Side-chain edits in an antibody against a DUF951 protein

The target was a DUF951 domain-containing protein from Streptococcaceae.

Target sequence, possibly a single domain of the protein: MESYDLGNFVEMKKPHACKIKSTGKHANRFEITRLGADIKLRCSNCEHEIMMSRWEFERKMKKIL

Starting antibody Fv, with its heavy (HC) and light (LC) chains each numbered sequentially: VH: EVQLVQSGAEVKKPGSSVKVSCKASGGPVKSPSISWVRQAPGQGLEWMGVIYPTVELINYAQKFQGRVTITADESTSTAYMELSSLRSEDTAVYYCARDGLDLRTRRIELYWGQGTLVTVSS VL: NFMLTQPHSVSESPGKTVTISCTRSSGSITDKKVQWYQQRPGSAPTTVIYDDNKRASGVPDRFSGSIDSSSNSASLTISGLKTEDEADYYCQSFDASILEYVFGGGTKLTVL

All structures and outcomes described here were predicted by computation, and none was measured in an experiment.

Design 1. The edit LC Phe94→Met replaced a CDR-L3 ring that lay against target Cys46 and Glu47. The variant came out far behind the starting design in the prediction, so the start remained the running best. No reliable binding pose emerged. A flexible methionine may have been a poor substitute for the broad, rigid face of the ring.

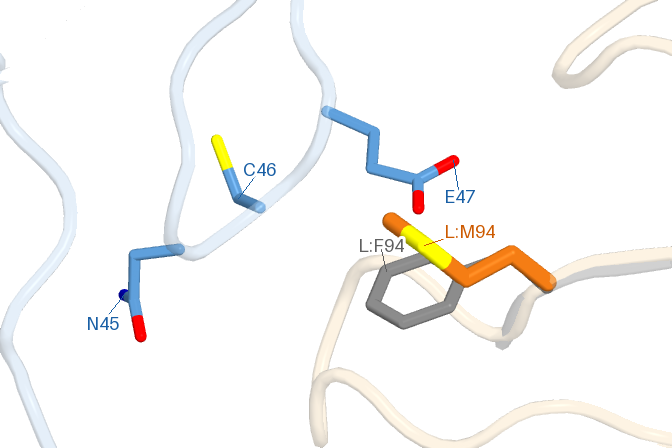
LC Phe94→Met is laid onto the earlier design's pose, with the old side chain in gray, the new one in orange and target Asn45, Cys46 and Glu47 in blue. Only one of the repeated predictions is pictured each time, with dashes for its possible hydrogen bonds; only those that persist from model to model count as bonds in the text.

Design 2. LC Tyr101→Lys, also in CDR-L3, removed a tyrosine that rested on target Glu47 and hydrogen-bonded to it. The edit was predicted to strengthen binding and was carried forward. The lysine only grazed Glu47, so direct contacts did not explain the gain. A positive charge near the carboxylate may have helped even without a salt bridge.

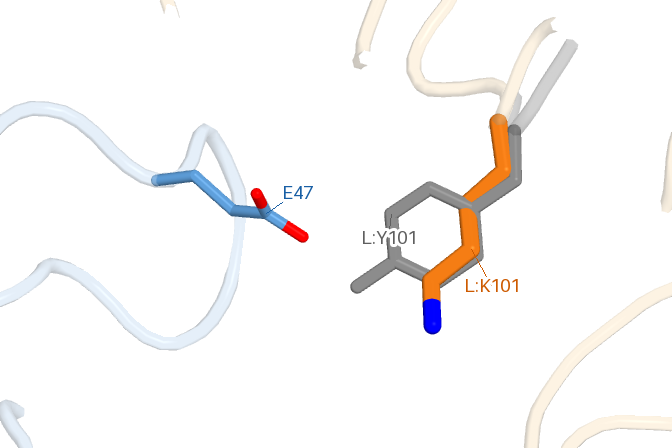
LC Tyr101→Lys is shown beside target Glu47.

Design 3. In CDR-H3, HC Arg106→Lys altered the residue that formed a salt bridge with target Asp5. The prediction put the variant about level with the running best, and arginine was kept. Lysine made the same bridge, which suggested that the positive charge mattered more than the group carrying it.

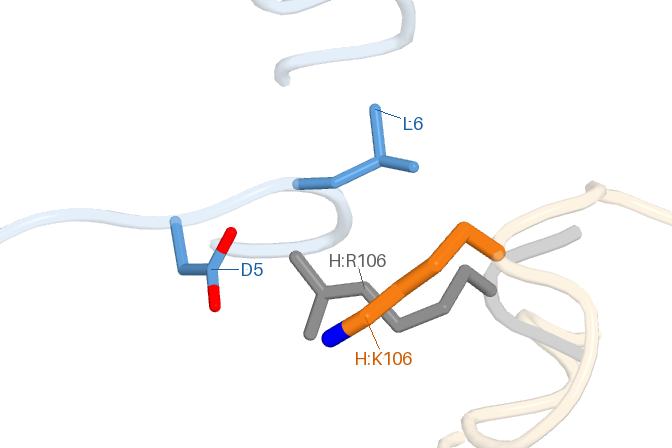
HC Arg106→Lys is shown with target Asp5 and Leu6.

Design 4. LC Lys101→Leu put a branched hydrocarbon in place of the lysine that skimmed target Glu47. This design fell far behind in the prediction, and lysine stayed. The antibody could not be placed on the target with confidence. Tyrosine and lysine both offered a polar tip to the acidic neighbor, and leucine's lack of one was a plausible reason for its faring worst.

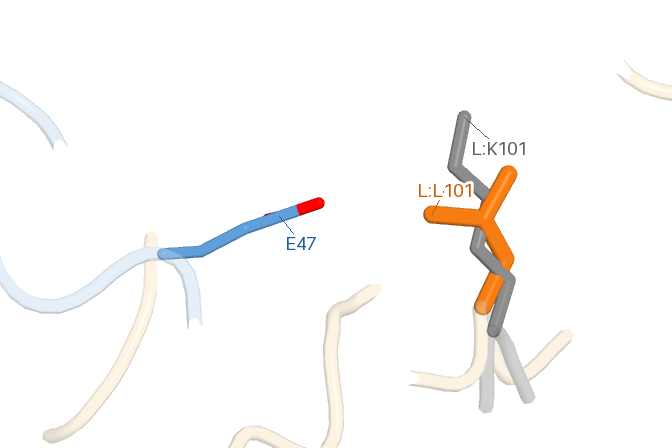
LC Lys101→Leu is laid onto the earlier design's pose near target Glu47.

Design 5. HC Asn59→Phe changed a CDR-H2 residue that made only glancing contact with target Lys21 and Asn45. The edit was predicted to weaken binding greatly and was dropped. The modelled pose was too uncertain to assign new contacts. A bulky, nonpolar ring may have fitted badly among polar neighbors that had accommodated a small amide.

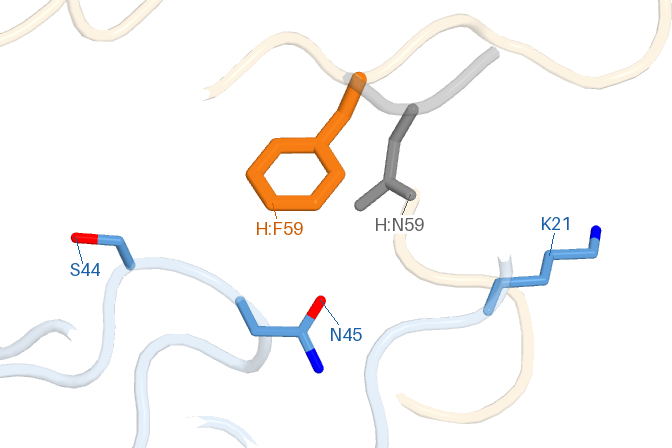
HC Asn59→Phe appears with target Lys21, Ser44 and Asn45.

Design 6. HC Glu56→Gly removed the CDR-H2 side chain that formed a salt bridge with target Arg29. Predicted binding was essentially unchanged, and the running best kept its glutamate. Glycine made no lasting target contact, and a salt bridge between LC Asp51 and target Arg42 also disappeared. These ion pairs apparently contributed little on balance, as can happen when their attraction barely repays the cost of shedding water.

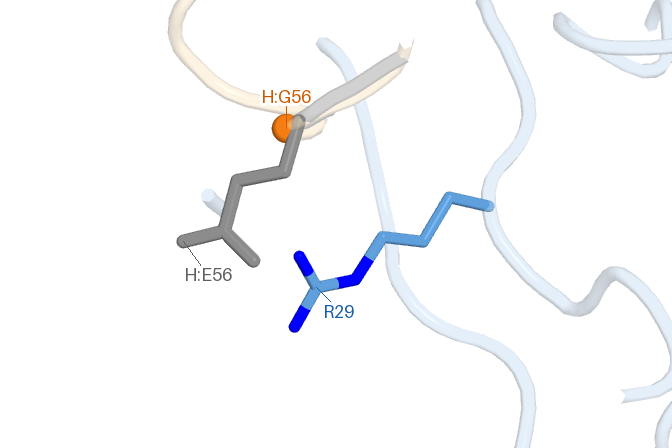
HC Glu56→Gly is shown beside target Arg29.

Design 7. HC Leu101→Ile moved the branch point of a CDR-H3 side chain that leaned on target Leu6. The design came out neither ahead nor behind in the prediction, so leucine remained. Isoleucine still met Leu6 and also reached target Gly7. Either isomer seemed able to supply the compact hydrophobic surface that suited this spot.

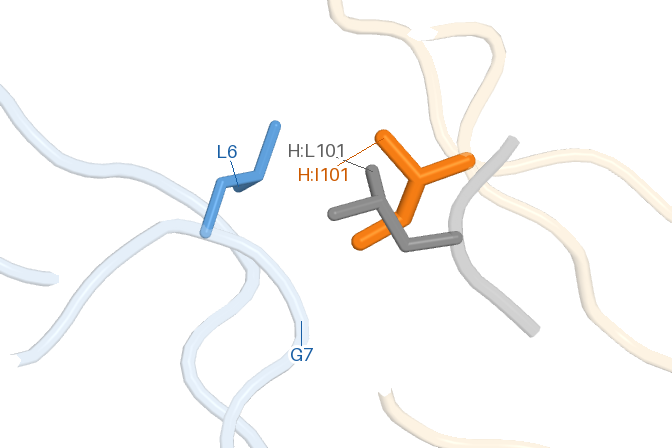
HC Leu101→Ile appears with target Leu6 and Gly7.

Design 8. In CDR-H1, HC Ser31→Asn enlarged a small polar residue that touched target Phe9. The edit made no appreciable difference to predicted binding and was not retained. Asparagine touched Phe9 as well, but its amide gained no hydrogen bond to the target and probably offered the ring little that serine had not.

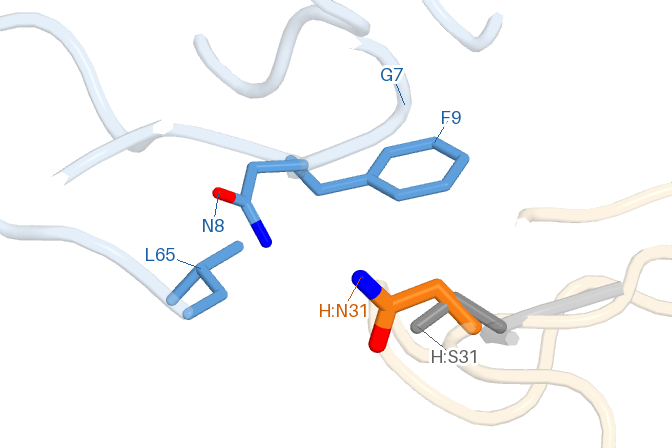
HC Ser31→Asn is shown with target Gly7, Asn8, Phe9 and Leu65.

Design 9. HC Val55→Ile lengthened a CDR-H2 residue that contacted target Phe9, Arg29 and Ser44 and made a backbone hydrogen bond with Arg29. The variant came out ahead in the prediction and became the running best. Isoleucine lay against Phe9 and Arg29, without the Ser44 contact or the backbone bond. Nearby, HC Asn59 gained a hydrogen bond to target Asn45, and HC Tyr60 a backbone hydrogen bond with target Lys21. The extra carbon may have filled the space beside Phe9 better and settled the rest of the loop.

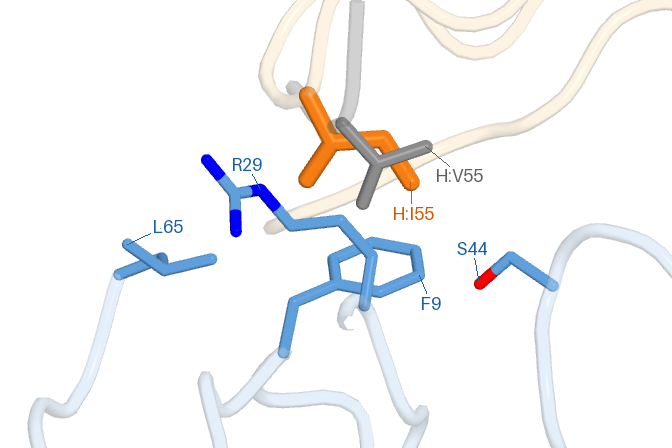
HC Val55→Ile appears with target Phe9, Arg29, Ser44 and Leu65.

Design 10. HC Ser31→Thr added a methyl group to the serine that bordered target Phe9. Predicted binding stayed about the same, and serine was kept. Threonine had no persistent contact with the target. Since neither asparagine nor threonine had changed the outcome, the contact from this position to Phe9 appeared dispensable.

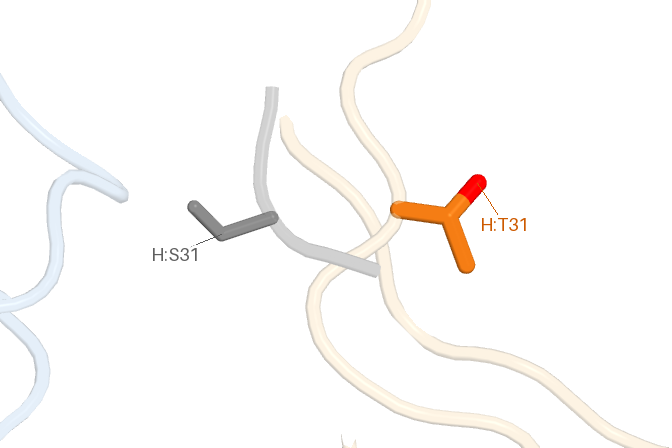
HC Ser31→Thr is shown with the old binder laid onto the new pose and no target residue close enough to be drawn.

Design 11. HC Pro32→Leu replaced a CDR-H1 proline that had no stable contact with the target. This edit was predicted to strengthen binding, and it joined the running best. Leucine settled against target Gly7 and Phe9, while HC Ser31 lost its contact with Phe9. HC Ile55 gained a backbone hydrogen bond with target Arg29, and HC Ile108 came to rest on target Leu6. Leucine probably covered strand surface left open by glycine's lack of a side chain, although release of the proline's backbone constraint may also have helped.

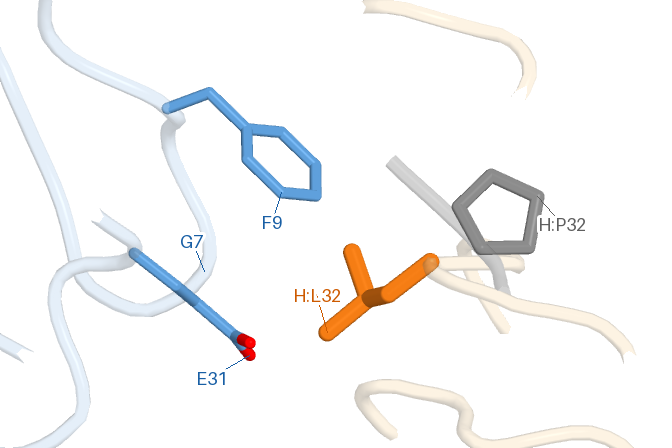
HC Pro32→Leu is shown with target Gly7, Phe9 and Glu31.

Design 12. HC Leu57→Gly stripped away a CDR-H2 side chain that nestled against target Ile20, Ser44 and Asn45. The prediction placed the design far behind the running best, and leucine stayed. Glycine held none of those contacts, and the backbone bond between HC Ile55 and target Arg29 was lost too. The likely cost was a gap where leucine had spanned two target loops, perhaps compounded by a looser CDR-H2.

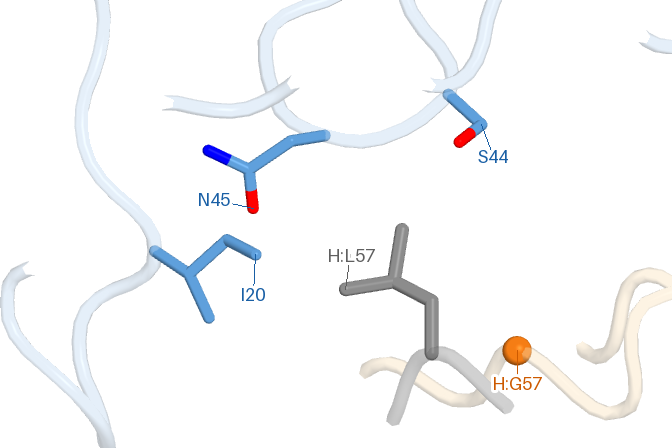
HC Leu57→Gly appears with target Ile20, Ser44 and Asn45.

Design 13. LC Ala96→Phe placed a large ring at a CDR-L3 position that only brushed target Cys46. Binding was predicted to weaken sharply, and the edit was set aside. The ring did pack against Cys46, and LC Lys32 gained a hydrogen bond to the backbone of that target residue. These added contacts did not account for the result, though the bulk may have strained the antibody loop.

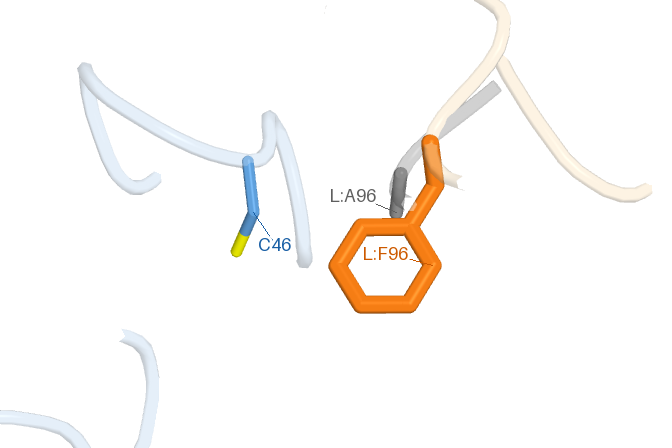
LC Ala96→Phe is shown beside target Cys46.

Design 14. HC Ile55→Val restored the starting residue, now in the presence of HC Leu32. The isoleucine had lain against target Phe9 and Arg29, with a backbone hydrogen bond to the latter. The variant came out far behind in the prediction, and isoleucine was retained. Valine touched target Phe9, Arg29 and Ser44 but lacked the backbone bond. HC Asn59 lost its hydrogen bond to target Asn45, and HC Asp99 its salt bridge with target Arg42. As in design 9, the Asn59 bond accompanied isoleucine, suggesting that this side chain helped position its neighbors.

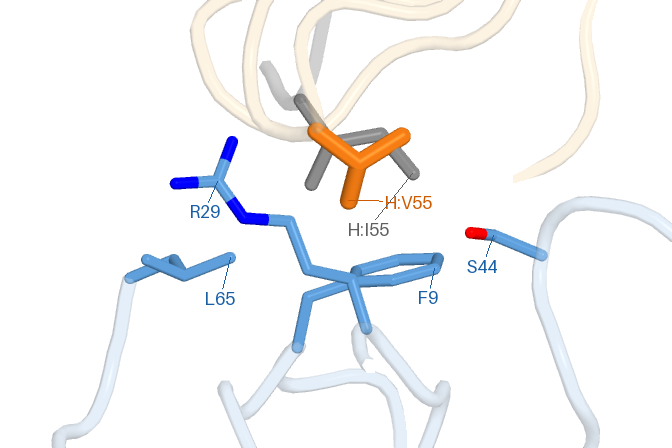
HC Ile55→Val appears with target Phe9, Arg29, Ser44 and Leu65.

Design 15. HC Thr54→Leu introduced a larger, nonpolar side chain at a CDR-H2 position that abutted target Phe9. The edit was predicted to weaken binding substantially and was not kept. Leucine still reached Phe9, but the antibody shifted on the target. HC Glu56 gained a salt bridge with target Arg29, and hydrogen bonds involving backbone linked HC Ile58 to target Ser22 and HC Arg106 to target Gly7. Meanwhile HC Leu32 left target Gly7 and Phe9, and HC Tyr52 left target Ser44. Crowding around Phe9 probably displaced packing that the new polar contacts could not replace.

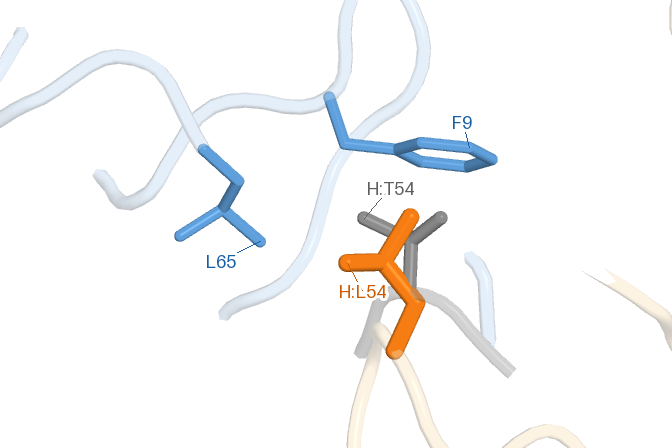
HC Thr54→Leu is shown with target Phe9 and Leu65.

Design 16. LC Phe94→Arg exchanged the ring lying on target Cys46 and Glu47 for a positively charged side chain. In the prediction this design trailed far behind, so phenylalanine remained. Arginine contacted Glu47 and formed a salt bridge with it, but no longer met Cys46, and the pose moved. HC Glu56 paired with target Arg29, and HC Ile58 gained a backbone hydrogen bond with target Ser22, while HC Leu32 and HC Tyr52 lost the same contacts as in design 15. Together with the methionine result, this suggested that the ring's shape helped seat the antibody.

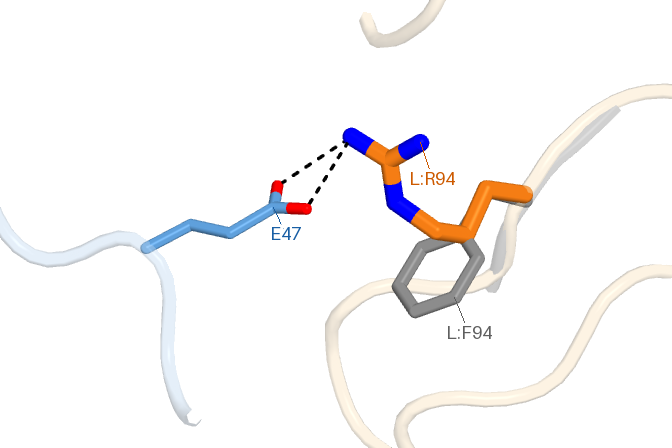
LC Phe94→Arg is shown near target Glu47, with the old binder laid onto the new pose.

Design 17. HC Leu101→Met substituted a longer, unbranched side chain for the leucine that rested on target Leu6. The design came out behind in the prediction, and leucine was kept. Methionine left Leu6 for target Gly7 and Thr33 and made a backbone hydrogen bond with target Glu31. Because isoleucine had preserved both the Leu6 contact and the predicted binding, losing that contact was the likely cost.

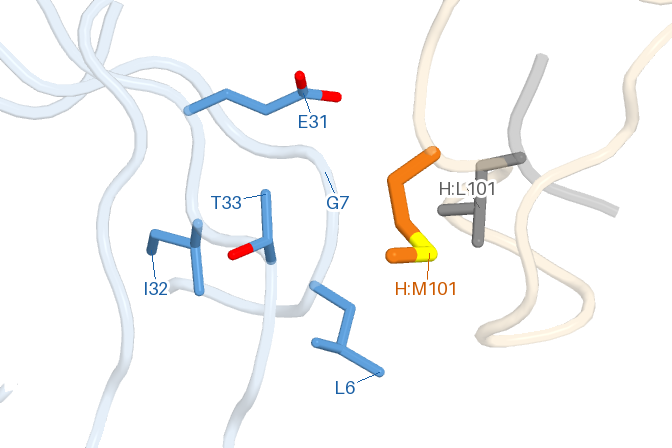
HC Leu101→Met appears with target Leu6, Gly7, Glu31, Ile32 and Thr33.

The best design overall was design 11, which combined LC Tyr101→Lys, HC Val55→Ile and HC Pro32→Leu. It came out far ahead of the start in the prediction, and its interface was modelled with confidence.

Final sequence: VH: EVQLVQSGAEVKKPGSSVKVSCKASGGPVKSLSISWVRQAPGQGLEWMGVIYPTIELINYAQKFQGRVTITADESTSTAYMELSSLRSEDTAVYYCARDGLDLRTRRIELYWGQGTLVTVSS VL: NFMLTQPHSVSESPGKTVTISCTRSSGSITDKKVQWYQQRPGSAPTTVIYDDNKRASGVPDRFSGSIDSSSNSASLTISGLKTEDEADYYCQSFDASILEKVFGGGTKLTVL

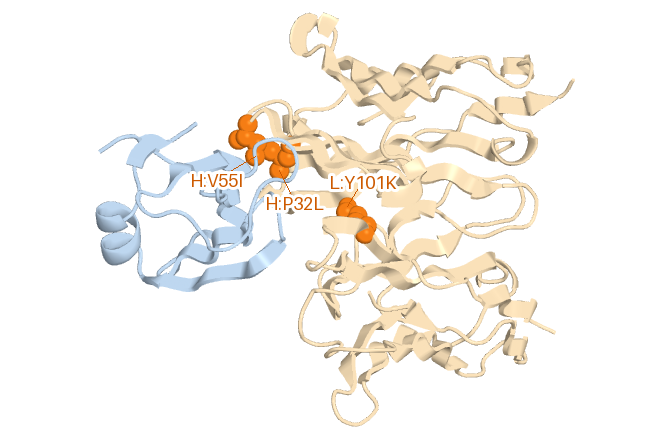
The whole final complex is shown with the target in pale blue, the binder in pale orange and the side chains that differ from the start as orange spheres.

Against this target, the predictions favored closely fitted hydrophobic side chains. Around target Leu6, Gly7 and Phe9, these were leucine at HC 32, isoleucine rather than valine at HC 55, and leucine or isoleucine at HC 101. HC Leu57 covered target Ile20, Ser44 and Asn45, and the aromatic LC Phe94 covered target Cys46 and Glu47. HC Tyr52, HC Ile108 and LC Leu99 added packing but were never varied.

Among polar residues, the predictions favored lysine at LC 101 near target Glu47 and the small amide of HC Asn59 beside target Asn45, and they accepted either arginine or lysine at HC 106 opposite target Asp5. HC Asp99 paired with target Arg42, although no edit tested its contribution. HC 31 and HC 56 tolerated the replacements tried.

The predictions disfavored large nonpolar replacements at HC 54, HC 59 and LC 96, removal of the HC Leu57 side chain or the LC Phe94 ring, leucine at LC 101, and methionine at HC 101. They also favored preserving the packing around target Phe9 and Cys46 over gaining salt bridges or hydrogen bonds at its expense.